# Designing a minibinder against a Nicotiana reverse transcriptase zinc-binding domain-containing protein

Target sequence, possibly a single domain of the protein: MYQLLCSMFVKVPWRKLTCNNYASPKWIFILNLAAWGRLNTKDRLAKWGIVSEQKCILCKEQNEIITHLFFECKISTELWGKMLLWQGIRISVMTWKEELHWAVSKMKGENVSAEIYRMAFAGCVYYIWQERNLRVFQSNQRSVGMITR

Starting binder: MTEEDIEALGRATRAPALNGDDDDDDEYDKFMKRAWKMIKKAAKNGGLSNKLLNKAIKVVFFNF

Predicted structure:
Amino acid sequence: MYQLLCSMFVKVPWRKLTCNNYASPKWIFILNLAAWGRLNTKDRLAKWGIVSEQKCILCKEQNEIITHLFFECKISTELWGKMLLWQGIRISVMTWKEELHWAVSKMKGENVSAEIYRMAFAGCVYYIWQERNLRVFQSNQRSVGMITR
Amino acid sequence: MTEEDIEALGRATRAPALNGDDDDDDEYDKFMKRAWKMIKKAAKNGGLSNKLLNKAIKVVFFNF
């Protein structure tokens, strides 16, 4: 599984982040989808006719697009910011593009701090996505059942 | 439609052939719209239980 996932994404600019990461295969898989822009955020689900409401379920203030979830949303900003503070690396959370670039370029080494950072980054992305999925699926469960009837 | 069919459809959303160049969203959108129509049709025709329908939504569309 892990080698297959790395093989599938060997062409991407973030391959050192995903192939040199000891995180769970599920964490790496979701991270790759996020970096590729293929996570099914509400803006994407809406254009396919699957959902009508696009507000982020975590903050309920902005429409859910990938750059909002990672990490403009106040909930995700707080989570990743606390993880960065815990690691003693940075005090500010940047845009999704900047965070991805930083992880790829600044934390590519083989030392323990870089390995912990890469695992924490993948875990943070995965956890946010899992929590969002649980909330969105629960809130939409009745609507999904009704559209198949 | 079976559980194996749903898992195969989910794997297809993640396949390298469908996830080519990062600006080829038109083909991905067409695939996802077709997948949604297939799942809805199967559910309406009684060929998909509520349990399997929920699994299909999670696996194919929610990236669980």
């Amino acid at each position: 599984m892990y080698q297959l996932l790395c093989s599938m994404f060997v062409k991407v600019p973030w391959r050192k982040l995903t192939c040199n990461n000891y995180a769970s295969p599920k964490w790496i898989f979701i991270l790759n989808l996020a970096a590729w822009g293929r996570l099914n955020t509400k803006d994407r689900l809406a254009k396919w006719g699957i959902v009508s409401e696009q507000k982020c379920i975590l903050c309920k203030e902005q429409n859910e697009i990938i750059t909002h979830l990672f990490f403009e949303c106040k909930i995700s900003t707080e989570l990743w910011g606390k993880m960065l503070l815990w690691q003693g690396i940075r005090i500010s959370v940047m845009t999704w593009k900047e965070e991805l670039h930083w992880a790829v370029s600044k934390m590519k080494g083989e030392n323990v701090s870089a390995e912990i950072y890469r695992m924490a980054f993948a875990g943070c992305v995965y956890y946010i996505w899992q929590e969002r999925n649980l909330r969105v699926f629960q809130s939409n469960q009745r609507s999904v059942g009704m559209i198949t009837r | 439609m079976t559980e194996e069919d749903i898992e195969a459809l989910g794997r297809a959303t993640r396949a390298p052939a469908l996830n080519g160049d990062d600006d080829d969203d038109d083909e991905y959108d067409k695939f996802m719209k077709r997948a949604w129509k297939m799942i809805k049709k199967a559910a309406k025709n009684g060929g998909l239980s509520n349990k399997l329908l929920n699994k299909a939504i999670k696996v194919v569309f929610f990236n669980f």

All structures and outcomes here were predicted, and none was measured.

## The binder's tail and the end of helix 3

Step 1 was A15->R + A43->K + F64->P. Binder A15 had no steady partner, A43 rested on target T148, and the terminal F64 lay against target N133 and L134. This set was predicted to fall far short of the running best, then the starting design. No reliable pose emerged, so the loss could not be traced to any one change.

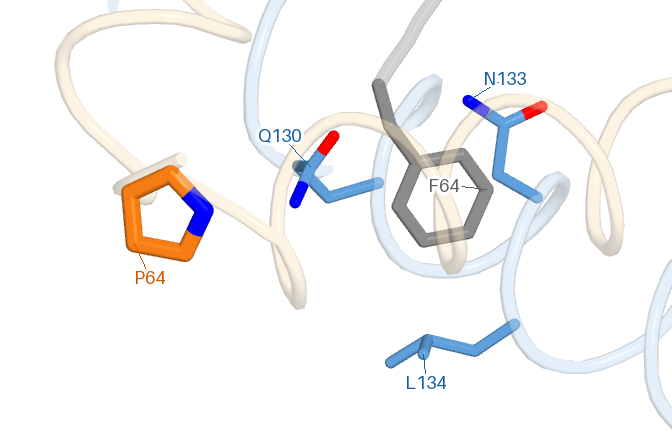
F64->P overlaid on the earlier pose near target Q130, N133 and L134, with the old side chain gray, the new one orange and target residues blue. Only one of the repeated predictions is pictured each time, with dashes for its possible hydrogen bonds; some don't hold up in repeat predictions, and the text doesn't count them.

Step 2 was N19->D + F62->Y. Binder N19, in a loop, touched target W36 and hydrogen-bonded to R38; binder F62, in helix 3, sat among target L45, V136 and F137. The predicted verdict was reduced binding. D19 lost the bond to R38, while Y62 traded contact with F137 for packing on target N133 and a hydrogen bond to N140. A hydroxyl may have suited this greasy patch poorly.

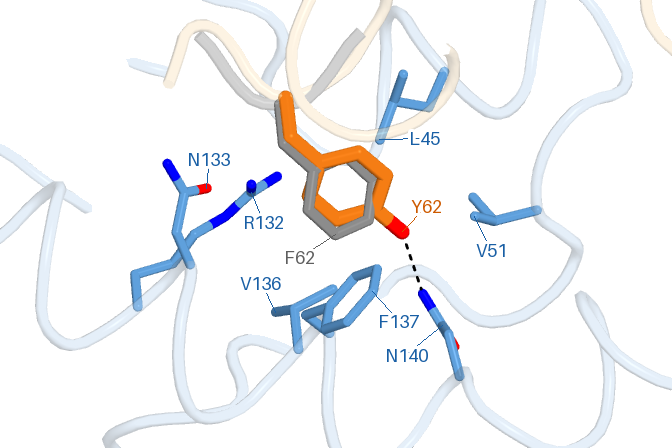
F62->Y among target L45, N133, V136, F137 and N140.

Step 3, K44->R + F62->Y, paired the same tyrosine with a change at a helix 2 lysine that grazed target I147 and R149. Carrying these, the binder was expected to attach less firmly. R44 found no steady partner, and Y62 again lost target F137. The repeat pointed to the tyrosine, although it was never tried alone.

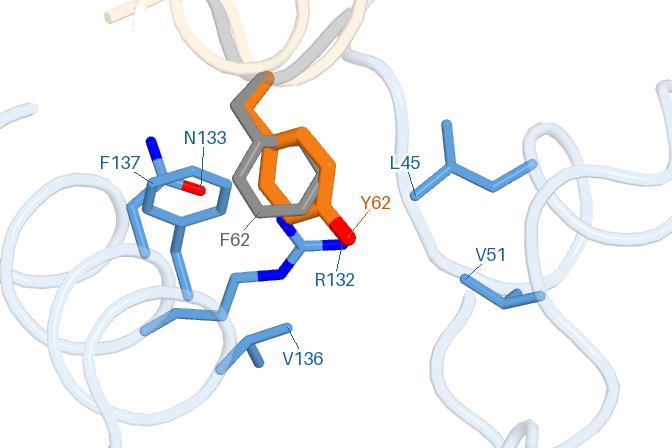
F62->Y beside target L45, R132, N133, V136 and F137.

## The faces of helices 2 and 3

Step 4 was D24->T + A43->K + F61->E. Binder D24 brushed target R38, A43 met target T148, and F61 lay on target I50 with a backbone hydrogen bond to N40. These changes were predicted to hinder binding severely. The binder could not be placed with confidence; a charge beside the nonpolar I50 was one plausible cause.

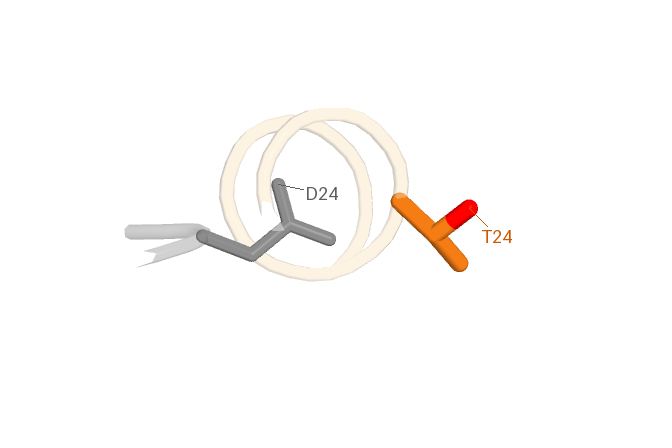
D24->T overlaid on the earlier pose, with no target residue near enough to draw.

Step 5 was N19->S + Y28->R + I57->S. Binder N19 contacted target W36 and R38, Y28 lay against target R38 and W48, and I57 covered target F137 and V144. When the set was modeled, the complex was greatly destabilized and had no clear pose. An arginine facing R38 may have been repelled, and serine probably left a hydrophobic patch uncovered.

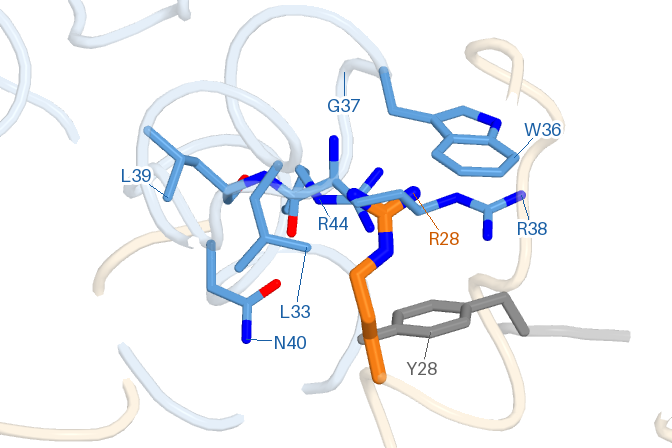
Y28->R overlaid on the earlier pose near target R38, N40 and R44.

Step 6 was L18->I + G20->L + F64->M. Binder L18 and G20 only skimmed target R38 and W36, respectively, while F64 leaned on target N133 and L134. Afterward, the binder was predicted to hold on about as tightly as the running best, which was kept. None of the new side chains made steady contact, suggesting that the terminal ring had contributed little.

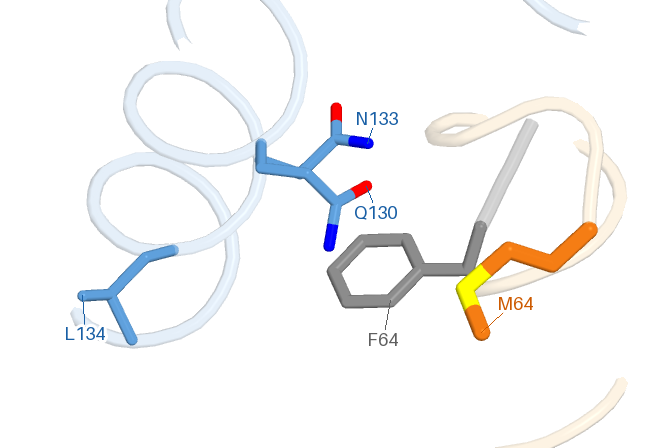
F64->M near target Q130, N133 and L134.

Step 7 was D29->W + F61->W. Binder D29, in helix 2, formed a salt bridge with target K47 and a hydrogen bond to W48; binder F61 sat on target I50. The pair underperformed the running best by a wide computed margin, without a trustworthy pose. Tryptophan could not replace the salt bridge at 29 and may have been too bulky at 61.

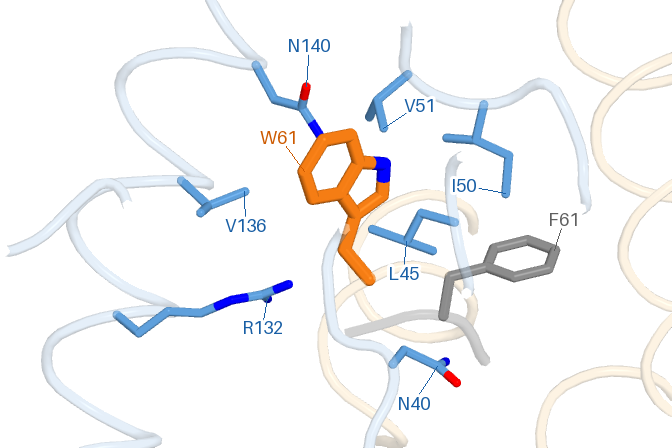
F61->W among target N40, L45, I50 and V51.

Step 8, I57->Y + V60->H + F61->S, fell entirely in helix 3. Binder I57 touched target F137 and V144, V60 grazed target N40, and F61 covered target I50. The computed verdict was sharply reduced binding. No dependable pose was found, but making this hydrophobic face more polar plausibly weakened its packing.

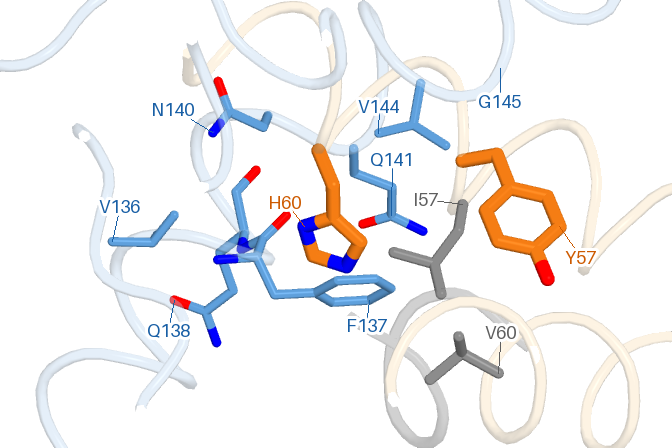
V60->H + I57->Y overlaid on the earlier pose near target F137, Q141 and V144.

Step 9 was K58->W + F64->Q. Binder K58, in helix 3, lay against target F137, and F64 against target N133 and L134. With these changes, the binder was predicted to attach far more firmly, and it became the running best.

W58 spread over target N133, L134 and F137, taking over the surface that F64 had covered. Q64 moved against target L39 and N40, hydrogen-bonding to the backbone of R38 and N40 and to W129. Elsewhere, binder Y28 gained contacts with target N40 and R44. The likely explanation was a division of labor: a broad indole buried more surface than lysine, while an amide, able to both donate and accept hydrogen bonds, satisfied the backbone of a target loop. Neither change was tried alone, so the credit belonged to the pair.

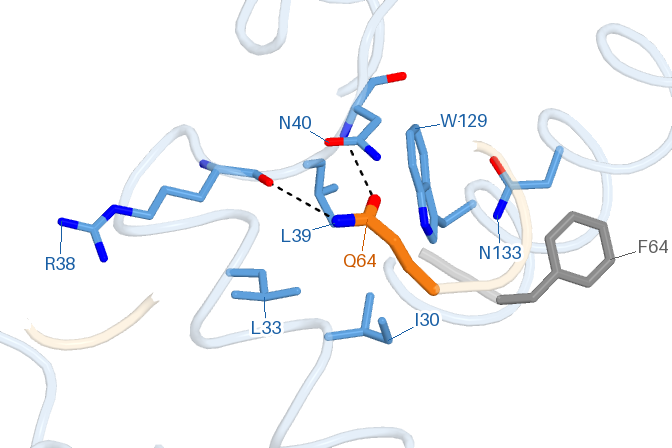
F64->Q near target R38, L39, N40 and W129.

## The target's basic patch and the surface around I50

Step 10 added D25->E + W36->R + N54->K to the design now carrying W58 and Q64. Binder D25 formed salt bridges with target R38 and R44, and N54 touched target Q141. Binder W36 lay on target I50 and I147 and hydrogen-bonded to the backbone of G49. The set was computed to hinder binding greatly, and the pose was uncertain. Arginine was probably a poor substitute for a large ring against isoleucines.

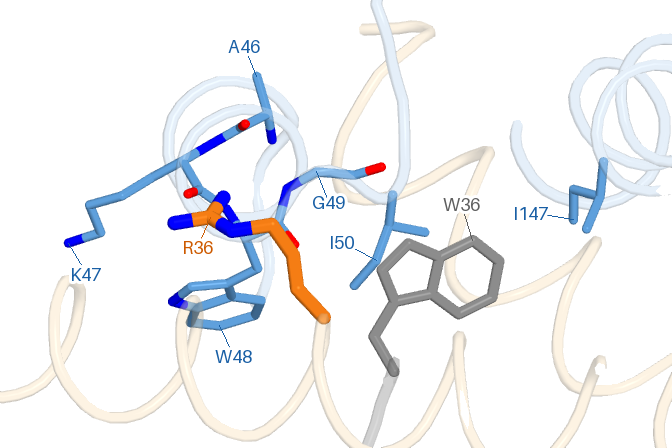
Binder W36->R overlaid on the earlier pose near target G49, I50 and I147.

Step 11 was L18->A + D25->E. Binder L18 lightly touched target R38, and D25 paired with target R38 and R44. In the model, the stability of the complex was essentially unaffected, and neither change was kept. The longer E25 also reached target K47, but binder Y28 lost target N40 and R44, and Q64 lost its bond to target W129. Gains and losses may have canceled.

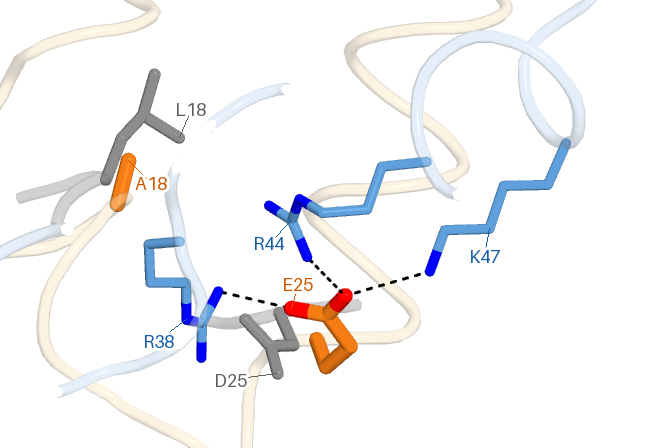
D25->E + L18->A with target R38, R44 and K47.

Step 12 was N54->F + F61->L, replacing helix 3 residues that rested on target Q141 and I50, respectively. The binder was then expected to hold on much more loosely than the running best, and no convincing pose emerged. Leucine preserved hydrophobicity, so shape may have mattered at 61, although the new ring at 54 could equally have been responsible.

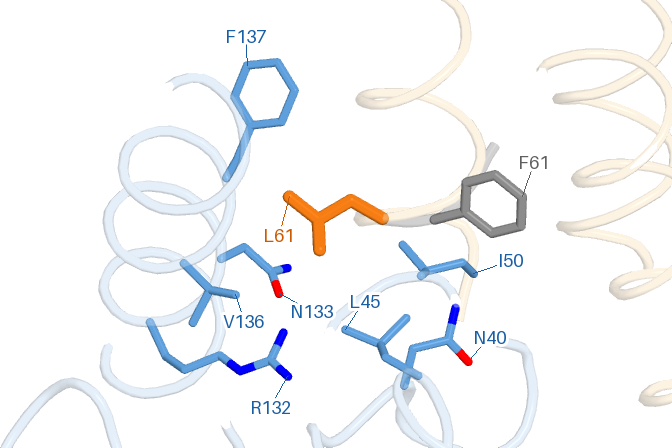
F61->L overlaid on the earlier pose near target N40, L45 and I50.

## Around the target's R38–N40 loop

Step 13 was D29->L + W36->T + Q64->S. Binder D29 engaged target K47 and W48, binder W36 met target G49, I50 and I147, and Q64 bonded to the target's R38–N40 loop. The set's predicted standing was far below the running best, with no reliable pose. Removing a charge, a large ring and a long polar side chain probably weakened several anchors at once.

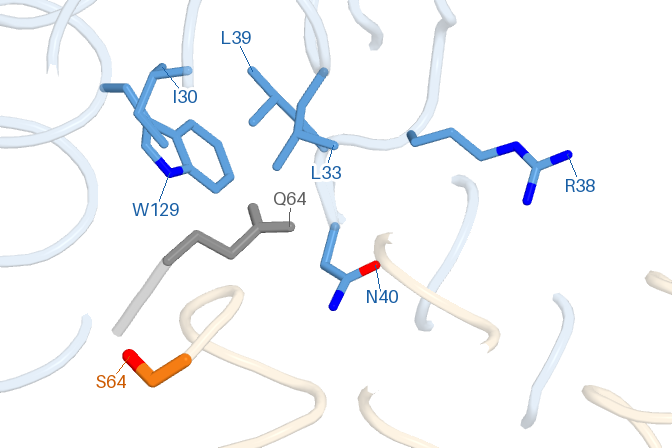
Q64->S near target R38, L39, N40 and W129.

Step 14 was V60->M + Q64->M. Binder V60 made only glancing contact with target N40, whereas Q64 hydrogen-bonded to the loop's backbone and to target W129. The modeled verdict was greatly reduced binding. The pose shifted: M60 made a backbone hydrogen bond to target N40, and M64 moved to target Y126. Methionine has roughly glutamine's length but no amide, which suggested that the loop needed a hydrogen-bonding partner.

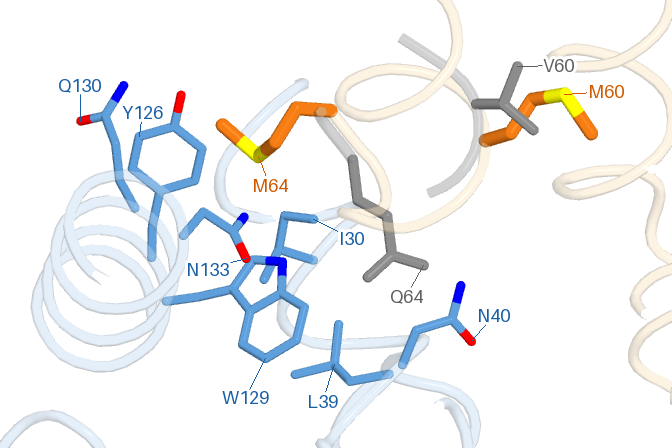
Q64->M + V60->M near target L39, N40, Y126 and W129.

Step 15 was D24->A + D25->E + Y28->I, all in helix 2. Binder D24 skimmed target R38, D25 bridged to target R38 and R44, and Y28 bonded to target N40 while lying on R44 and W48. Carrying this set, the binder was predicted to attach more firmly, and it became the running best.

A24 still only skimmed R38, E25 extended its salt bridges to target K47, and I28 settled on target R38 and W48. In helix 1, binder L18 gained contact with target F9 and F29. Since E25 had brought no net gain alongside A18 in step 11, the benefit may have involved the compact I28, the loss of charge at 24, or the new packing of L18.

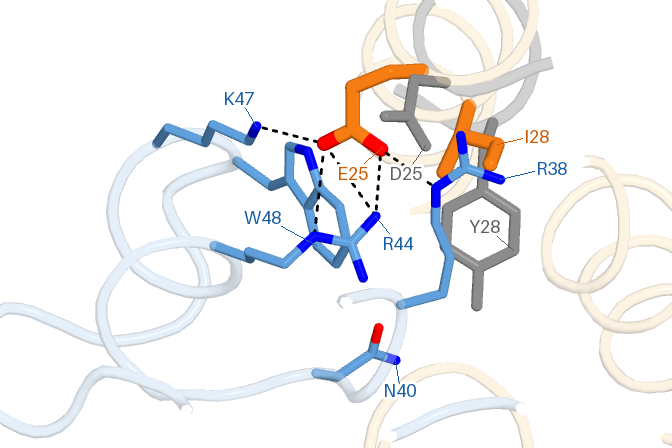
Y28->I + D25->E among target R38, N40, R44, K47 and W48.

## The hydrophobic center and its edges

Step 16 applied A17->G + W36->H + F62->M to this new running best. Binder A17 brushed target L33, W36 and R38; the binder's own W36 lay on target I50 and V144; and F62 nestled against target L45, V136 and F137. The changes were predicted to hinder binding badly, leaving no credible pose. Replacing the large aromatics probably cost packing, and glycine may have loosened helix 1.

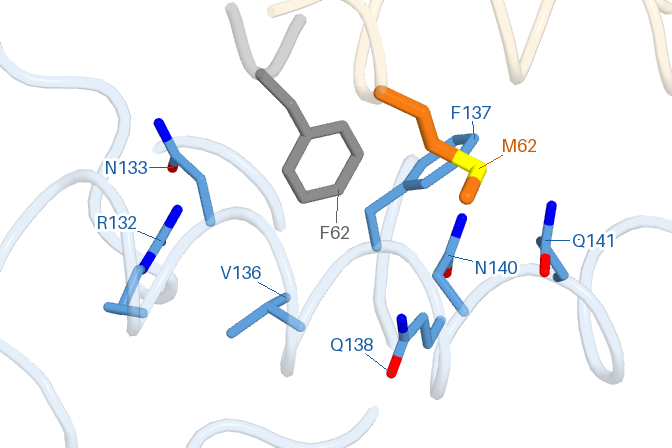
F62->M overlaid on the earlier pose near target N133, V136 and F137.

Step 17 was W36->R + A43->L. Binder W36 contacted target G49, I50 and V144, while A43 scarcely reached target T148. When the pair was modeled, the complex was strongly destabilized and its pose was unclear. Every variant that replaced binder W36 had fared similarly, which implicated the loss of the indole without isolating it.

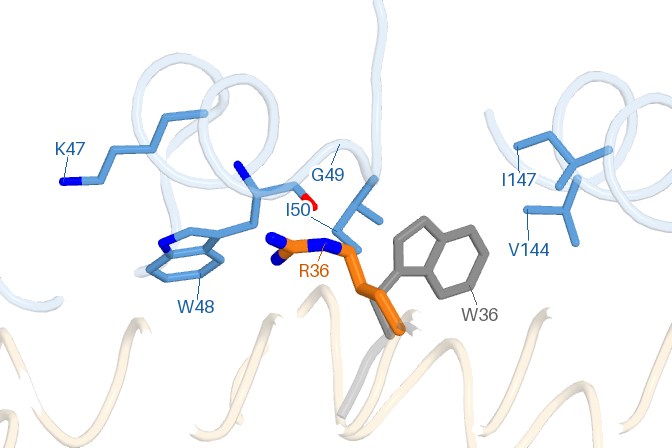
Binder W36->R overlaid on the earlier pose near target G49, I50, V144 and I147.

Step 18 was D21->E + F61->Y + Q64->N. Binder D21, in a loop, made a backbone hydrogen bond to target R38, F61 contacted target N40 and I50, and Q64 gripped the target's R38–N40 loop. Afterward, the binder was expected to hold on more loosely than the running best. The pose shifted, with Y61 on target L45, I50 and V51, while E21 and N64 had no steady partners. Asparagine may have been too short to reach the loop, or the tyrosine may have displaced the binder.

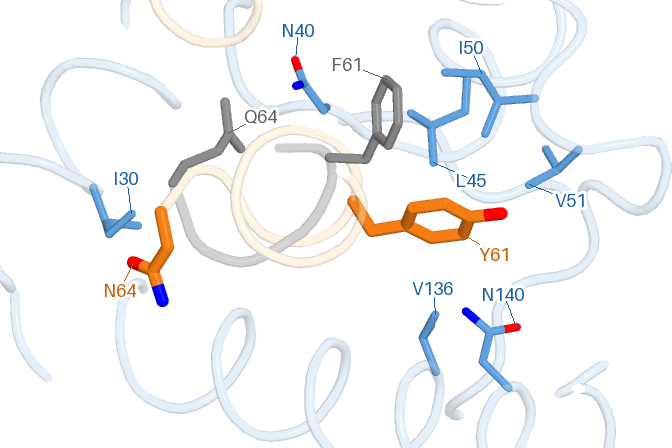
F61->Y + Q64->N near target N40, L45, I50 and V51.

Step 19 was P16->E + I28->T + L53->N. Binder P16 made a backbone hydrogen bond to target R38, I28 lay on target R38 and W48, and L53 touched target V144. This set was predicted to trail the running best by far. The binder could not be reliably placed, but polar side chains at 28 and 53 plausibly sacrificed hydrophobic contact.

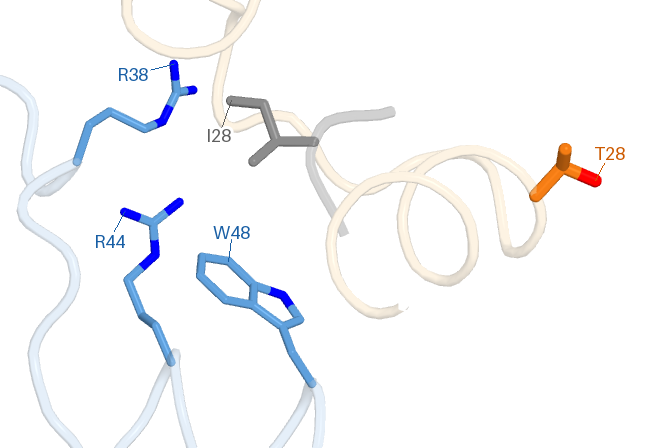
I28->T overlaid on the earlier pose near target R38, R44 and W48.

## The whole interface

The best design came from step 15 and carried D24->A + D25->E + Y28->I + K58->W + F64->Q. It was predicted to bind far better than the start, with a confidently modeled interface.

Final binder: MTEEDIEALGRATRAPALNGDDDAEDEIDKFMKRAWKMIKKAAKNGGLSNKLLNKAIWVVFFNQ

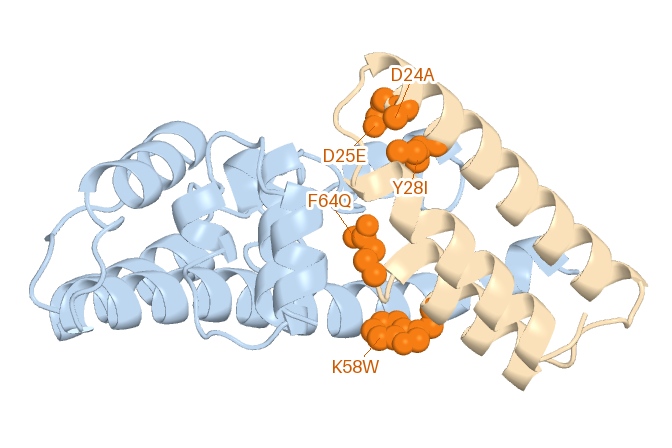
The final complex, with the target pale blue, the binder pale orange and side chains that differ from the start as orange spheres.

The predictions favored a hydrophobic, largely aromatic center: binder W36 and F61 on target I50, F62 on target L45, V136 and F137, W58 across target N133, L134 and F137, and aliphatic L53 and I57 on target V144. Beside it, they favored acidic E25 and D29 facing the basic patch of target R38, R44 and K47, with nonpolar I28 against target W48. At the binder's tail, they favored glutamine at 64, hydrogen-bonded to the backbone of the target's R38–N40 loop.

They disfavored variants that replaced binder W36, F61 or F62, even with another aromatic, as well as those that removed the acid at 29, put small polar residues at 28, 53 or 57, or exchanged Q64 for a shorter or nonpolar side chain. Because changes always came in groups, each single-position preference remained an inference.